The binder covers a largely helical surface of protostome WDR19, where hydrophobic patches lie beside lysines and arginines. It is a 64-residue minibinder that makes contact mainly through its second and third helices and the loop between them.

Target: MGETDGMPKDAKYLFRLYMALKQYPEAARTAIIIAREEQNAGQYRNAHDVLFNMYEELRKEGIKVPVDMQNNLMILHSYMLVKQHARKGQHLIAARLLIRVANNISKFPSRKFLSLIAAFISICSP

Starting binder: DDDDDEDLAGLSPEFRLLLRILRGIVANVEAIGGNAEAFEGDDDDDENSEKYEEFFEELMRNLQ

Computed backbone of the complex, before any changes:
Amino acid sequence: MGETDGMPKDAKYLFRLYMALKQYPEAARTAIIIAREEQNAGQYRNAHDVLFNMYEELRKEGIKVPVDMQNNLMILHSYMLVKQHARKGQHLIAARLLIRVANNISKFPSRKFLSLIAAFISICSP
Amino acid sequence: DDDDDEDLAGLSPEFRLLLRILRGIVANVEAIGGNAEAFEGDDDDDENSEKYEEFFEELMRNLQ
């Protein structure tokens, strides 16, 4: 039952509190939790915007942005770019962008990733 | 279908996210027939495309 124990609601309150108190490292950790919840709900635009705003605040304050947060933001930001390129019919550019991201994350992208890239190119071809 | 979650076991959280995103994009394009309507509702992003490209390159530089 625990309606007051909802993790997303508590995380949003904590995030606003940490931002108001200017406790930016704590705010960043909370922002990552919020973004993870949005990702699990398939709301990738929302997750991106949460992390992007936190990134900008940390930069303004001269605080080092956590590497895990930057990795997560890179992946979410690539989602935004892939959609933009796909709308313009630039599917090979989008595919190359996704491959760059995968190589940054891992030394050897999986066969599953590569087959999805191939499927993306195939079904998006005019 | 239950096996798809097991296929993701052992992958880093970052790579799992990337795969989920790519899988979602492919499924959406397949469902709509591969036209631009698969990305309906993203028009406001086009106005910021240069800024988004520059930001992406900034992140890539930071993470090298």

All structures and binding outcomes here are computed, not measured. Each mutant is built on the baseline, the best design so far, and its swaps carry forward only if it improves on that design. Swaps come in threes, so individual effects are inferred.

## Mutant 1

Incorporating alanine in place of Asp7, proline in place of Glu14 and tryptophan in place of Tyr52 is predicted to leave affinity about unchanged. The larger ring keeps target His77 and adds target Phe52 and Met80, perhaps offsetting Asp7's lost salt bridge to target Lys112.

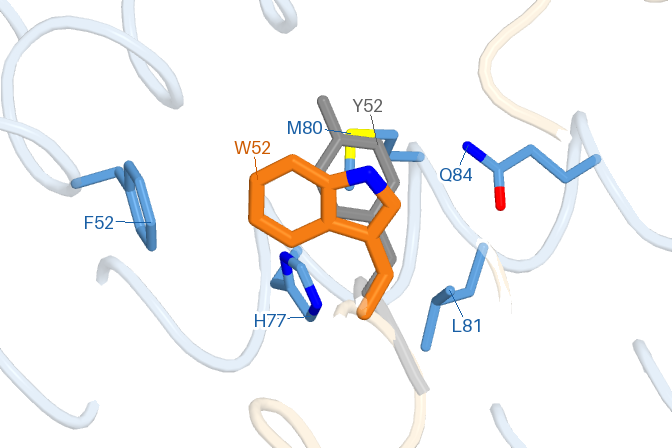
Tryptophan (orange) in place of Tyr52 (gray), with target Phe52, His77 and Met80 (blue). Each close-up shows one of several predicted models, with close polar atoms joined by dashes; the text follows the consensus of the predictions, so the two can differ.

## Mutant 2

With methionine in place of Leu59, isoleucine in place of Met60 and phenylalanine in place of Leu63, the design is a weaker binder in prediction. Position 60 loses target Arg100, and position 63 trades target Asn71 and Met74 for Tyr55. All three remain hydrophobic, suggesting that shape matters at the third helix's end.

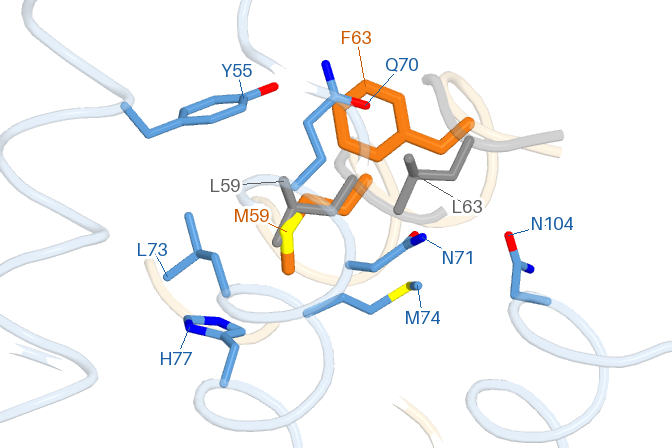
Phenylalanine in place of Leu63 and methionine in place of Leu59, with target Tyr55, Gln70 and Met74.

## Mutant 3

Next to the baseline, the mutant with arginine in place of Leu17, lysine in place of Leu22 and tyrosine in place of Phe56 is predicted to bind far worse. It cannot be placed reliably. Charges probably suit neither leucine's site: target Ile75 and Leu76 for the first, Phe113, Leu116 and Ile117 for the second.

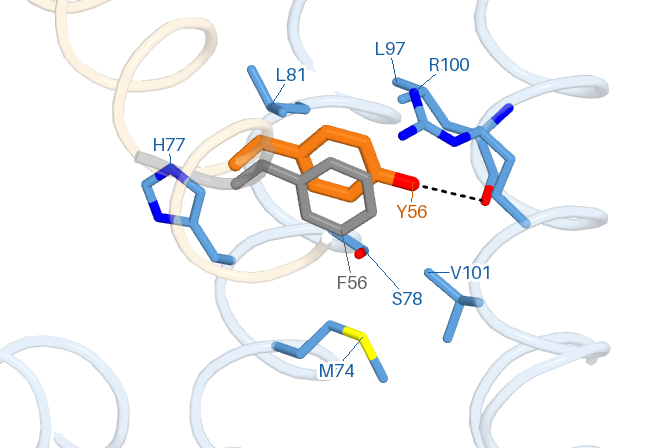
Tyrosine in place of Phe56, with target His77, Leu81 and Val101.

## Mutant 4

The modelled consequence of valine in place of Asp46, alanine in place of Phe56 and histidine in place of Glu58 is weakened binding. Phe56 fits against target His77, Leu81, Leu97 and Val101; alanine only grazes the first two, probably leaving a cavity. Histidine forfeits a salt bridge to target Arg59.

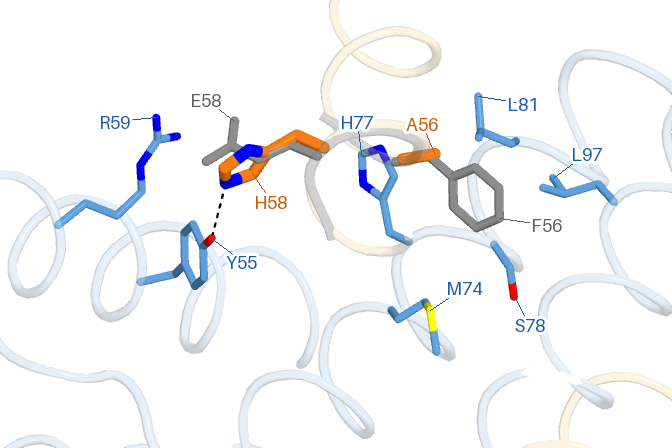
Alanine in place of Phe56 and histidine in place of Glu58, with target Arg59, His77 and Leu81.

## Mutant 5

If the binder takes on phenylalanine in place of Leu22, lysine in place of Asp44 and threonine in place of Glu57, predicted engagement is roughly preserved. The ring adds target Leu98 and Phe120, possibly balancing lost salt bridges to target Arg45 and Arg100.

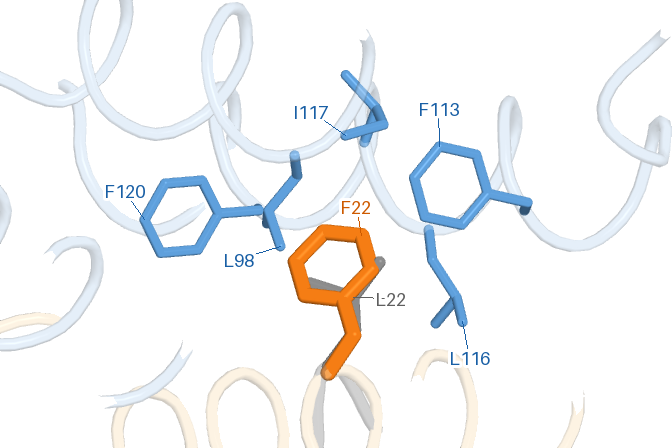
Phenylalanine in place of Leu22, with target Leu98, Phe113 and Phe120.

## Mutant 6

Incorporating leucine in place of Ala36, valine in place of Asp45 and tryptophan in place of Tyr52 is expected to boost affinity. Leucine reaches from the loop to target Ala86 and Cys124, valine keeps target Gln84, and tryptophan adds target Arg45, His48 and Met80. Tryptophan brings no net gain in mutant 1, so its new hydrophobic companions may matter. This becomes the baseline.

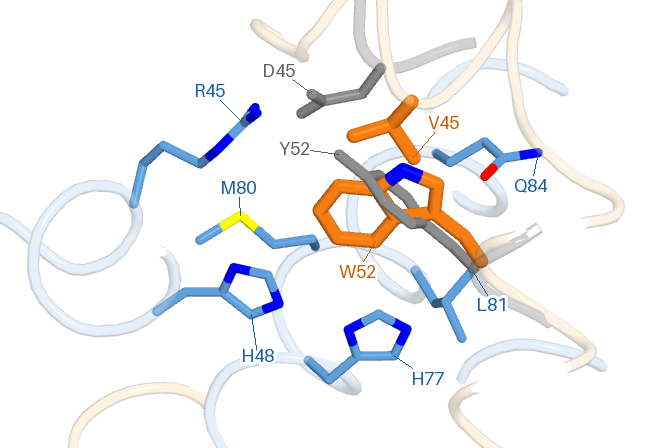
Tryptophan in place of Tyr52 and valine in place of Asp45, with target His48, Met80 and Gln84.

## Mutant 7

With valine in place of Leu22, proline in place of Gly41 and tryptophan in place of Phe56, the design models as a far weaker binder. Valine loses target Phe113 and Ile117, and salt bridges to target Arg87 disappear, perhaps because proline constrains the loop. Tryptophan keeps phenylalanine's partners.

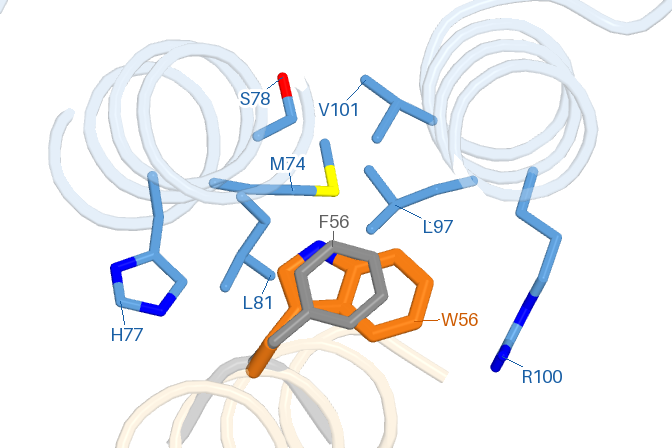
Tryptophan in place of Phe56, with target His77, Leu81 and Leu97.

## Mutant 8

Against the baseline, glutamate in place of Asp7, alanine in place of Val45 and glutamate in place of Leu63 give worse predicted binding. Position 7 leaves target Lys112, and alanine only brushes target Gln84. Position 63 abandons target Gln70, Asn71 and Met74 for Asn104, plausibly because a carboxylate resists burial.

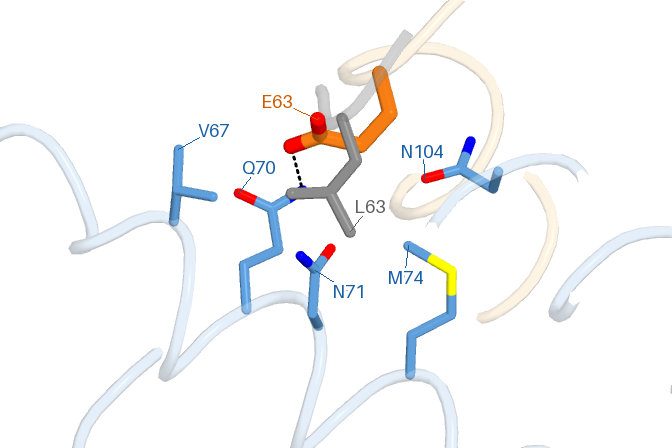
Glutamate in place of Leu63, with target Gln70, Met74 and Asn104.

## Mutant 9

The computed consequence of glutamate in place of Ile25, asparagine in place of Glu40 and alanine in place of Leu59 is greatly weakened binding. No dependable complex emerges. Likely causes are a charge facing target Tyr79, Val82 and Phe120, and lost bulk against target Tyr55, Leu73 and Met74.

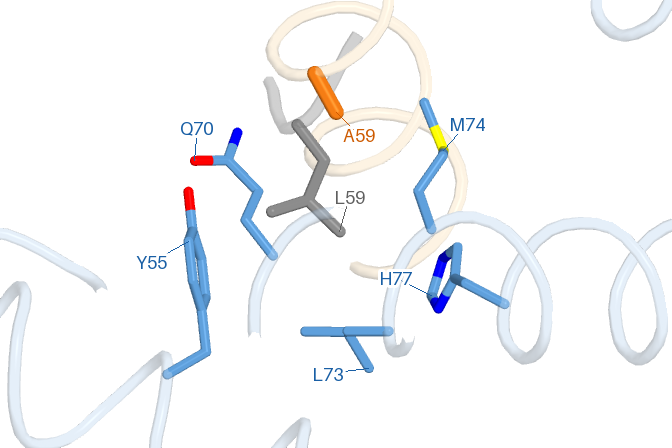
Alanine in place of Leu59, with target Tyr55, Leu73 and Met74.

## Mutant 10

If the binder takes on leucine in place of Arg20, leucine in place of Glu53 and methionine in place of Leu63, predicted engagement is severely impaired. The new leucines cannot keep hydrogen bonds to target Asn40 and His85, and the flexible methionine finds no lasting partner.

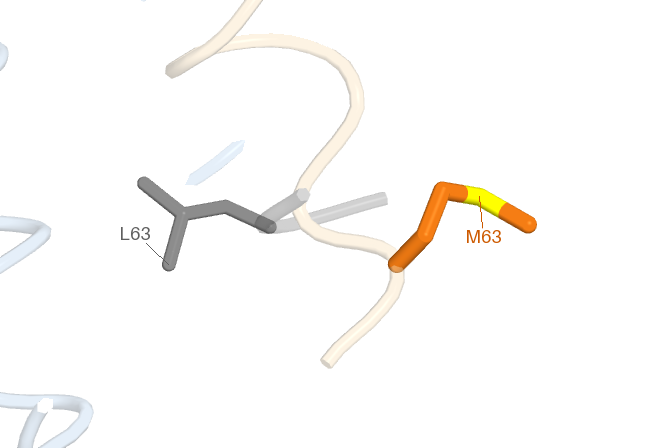
Methionine in place of Leu63, with the old binder overlaid on the new pose.

## Mutant 11

Incorporating valine in place of Phe15, lysine in place of Leu19 and glutamine in place of Asp44 is predicted to reduce affinity sharply. Phe15 spans target Ala102, Ile105, Ser106, Pro109 and Phe113; valine reaches only Ile105. Lysine brings charge beside target Phe113, and glutamine trades a salt bridge with target Arg45 for a backbone hydrogen bond.

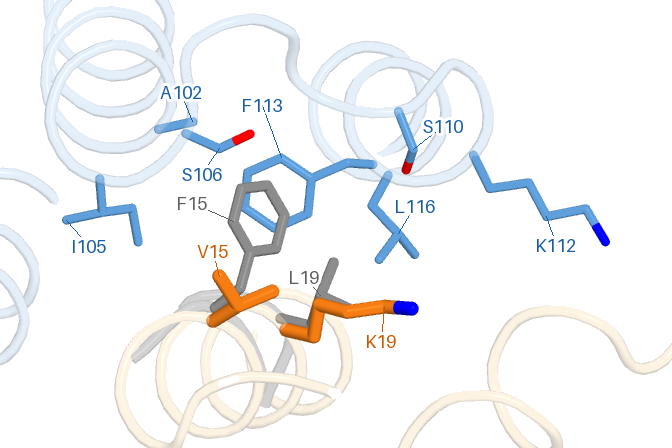
Valine in place of Phe15 and lysine in place of Leu19, with target Ile105 and Phe113.

## Mutant 12

With methionine in place of Leu22 and tryptophan in place of both Asp42 and Asp46, the design is a much weaker binder in prediction. Its placement is uncertain. The aspartates pair with target Arg45, Lys83 and Arg87, a basic patch that bulky neutral rings probably suit poorly.

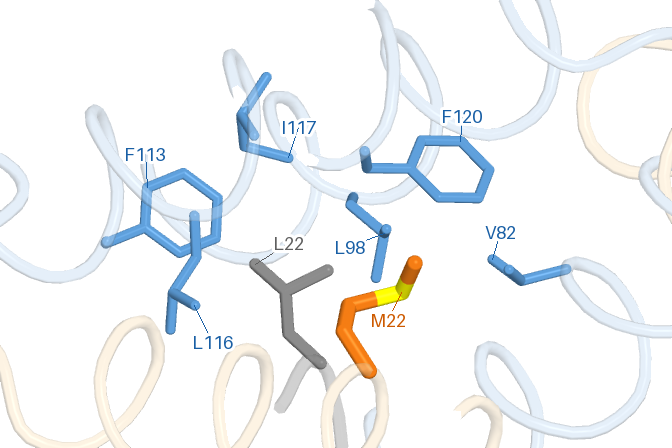
Methionine in place of Leu22, overlaid on the earlier pose, with target Phe113, Leu116 and Ile117.

## Mutant 13

Beside the baseline, the mutant with methionine in place of Phe15, arginine in place of Leu17 and glutamine in place of Leu19 is expected to bind far worse. No trustworthy pose results. The second helix presumably loses hydrophobic cover over target Ile75, Leu76 and Phe113.

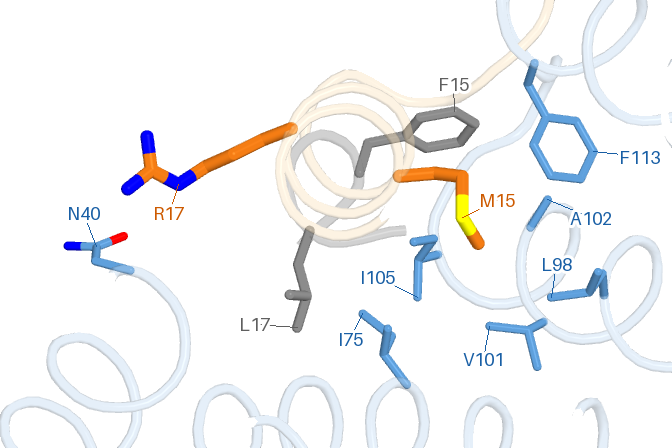
Methionine in place of Phe15 and arginine in place of Leu17, overlaid on the earlier pose, with target Ile75 and Phe113.

## Mutant 14

Tyrosine in place of Phe39, serine in place of Asp46 and glutamine in place of Glu58 result in weakened modelled binding. Tyrosine keeps target Lys83 but loses Ala86 and Arg87. That arginine also loses its salt bridges to binder positions 43 and 46, a likely cost.

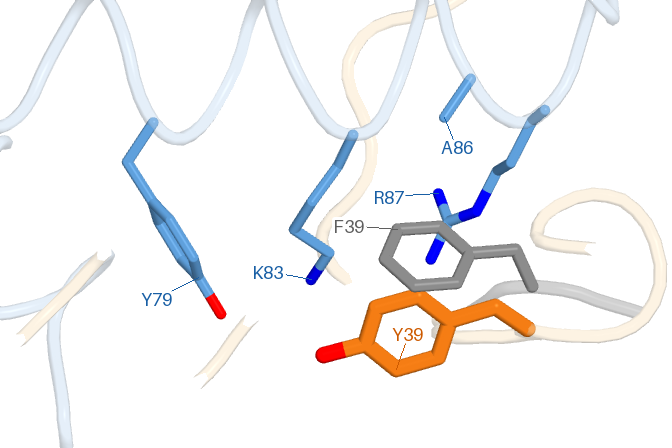
Tyrosine in place of Phe39, with target Lys83, Ala86 and Arg87.

## Mutant 15

If the binder takes on methionine in place of Leu19, glutamate in place of Arg23 and threonine in place of Ile25, predicted engagement is impaired. Methionine adds target Lys112 and Leu116, but the smaller, polar threonine loses target Tyr79 and Val82, which may matter more.

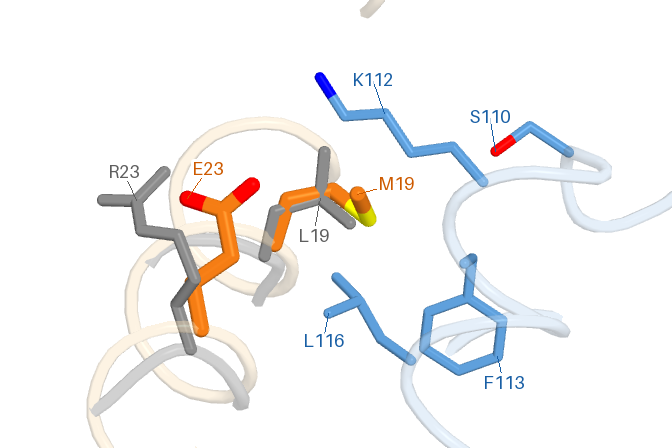
Methionine in place of Leu19 and glutamate in place of Arg23, with target Lys112 and Leu116.

## Mutant 16

Incorporating threonine in place of Glu14, glutamate in place of Phe39 and valine in place of Phe55 is expected to reduce affinity greatly. Glutamate exchanges loop packing for a salt bridge to target Lys83, while valine loses target Tyr55 and Leu73. The new pairing apparently cannot repay the lost contacts.

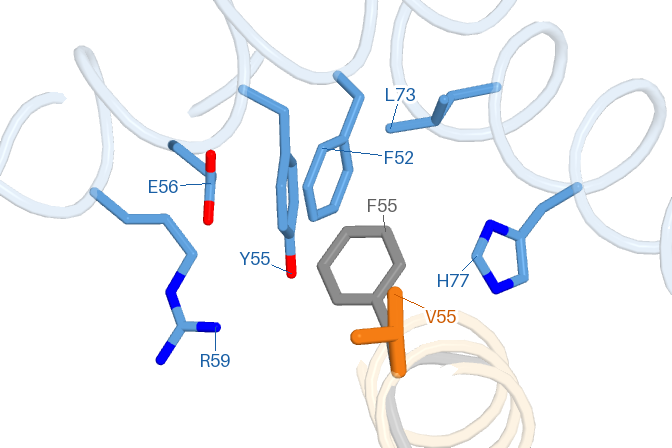
Valine in place of binder Phe55, with target Phe52, Tyr55 and Leu73.

## Mutant 17

With leucine in place of Phe15, aspartate in place of Val45 and arginine in place of Asn62, the design models as a weaker binder. Leucine, like valine before it at position 15, retains only target Ile105. Aspartate still meets target Gln84, but arginine drops a hydrogen bond to target Gln70.

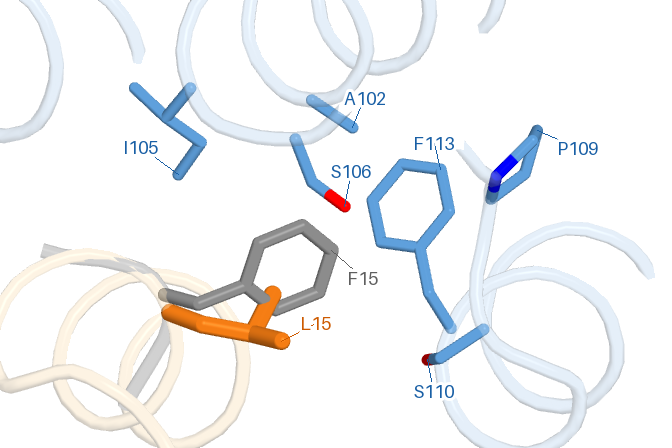
Leucine in place of Phe15, with target Ile105, Pro109 and Phe113.

## Mutant 18

Relative to the baseline, tryptophan in place of Phe15, glutamine in place of Leu18 and aspartate in place of Glu53 give far worse predicted binding. Without a reliable structure, the cause is unclear. Leu18 nestles among target Ile75, Val101, Ile105 and Phe113, probably a poor home for an amide.

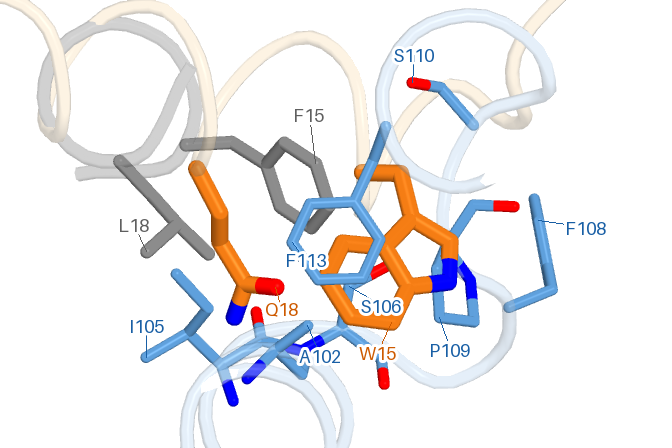
Tryptophan in place of Phe15 and glutamine in place of Leu18, overlaid on the earlier pose, with target Ile105 and Phe113.

## Mutant 19

The predicted consequence of methionine in place of Val26, leucine in place of Phe39 and glutamate in place of Asp46 is strengthened binding. Valine touches only target Phe120; the longer methionine adds Leu116, Ala119 and Ile123, a plausible source of the gain. Leucine trades ring packing for a backbone hydrogen bond to target Arg87, and glutamate preserves the salt bridge there. These swaps carry forward.

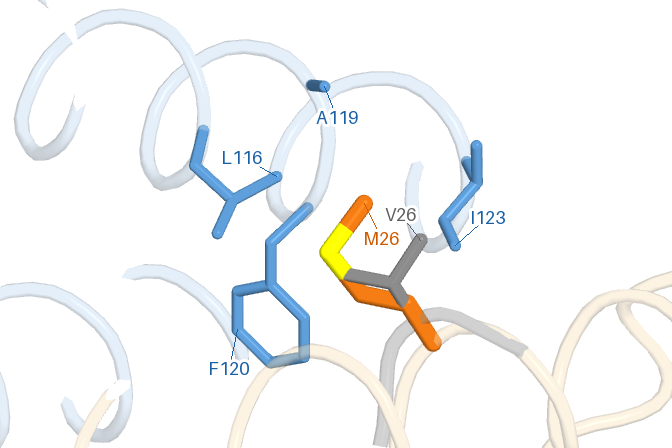
Methionine in place of Val26, with target Leu116, Ala119, Phe120 and Ile123.

## What the target wants

The best design is mutant 19, which includes the swaps of mutant 6 and is predicted to bind far better than the start.

Final binder: DDDDDEDLAGLSPEFRLLLRILRGIMANVEAIGGNLEALEGDDDVEENSEKWEEFFEELMRNLQ

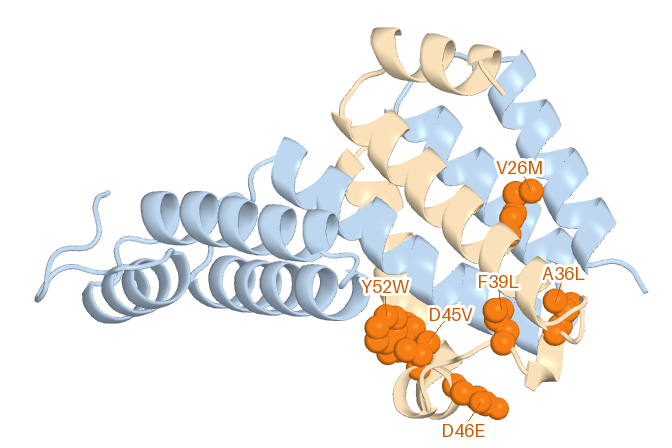
The final complex, with the target pale blue, the binder pale orange and changed side chains as orange spheres.

On the binder's second helix, the predictions favor a hydrophobic face: phenylalanine at 15, leucines at 17, 18 and 19, leucine or possibly phenylalanine at 22, isoleucines at 21 and 25, and methionine at 26. On the third, they favor aromatics at 52, 55 and 56, followed by Leu59, Met60 and Leu63. Between these faces, they favor hydrophobic residues at 36 and 45, and acids at 42, 44 and 46 facing target Arg45 and Arg87.

They disfavor charged or polar side chains within the hydrophobic faces, smaller replacements for binder Phe15, Phe55 or Phe56, and loss of the acid at 46. Each preference rests on combined swaps or modelled contacts, since no position is tested alone.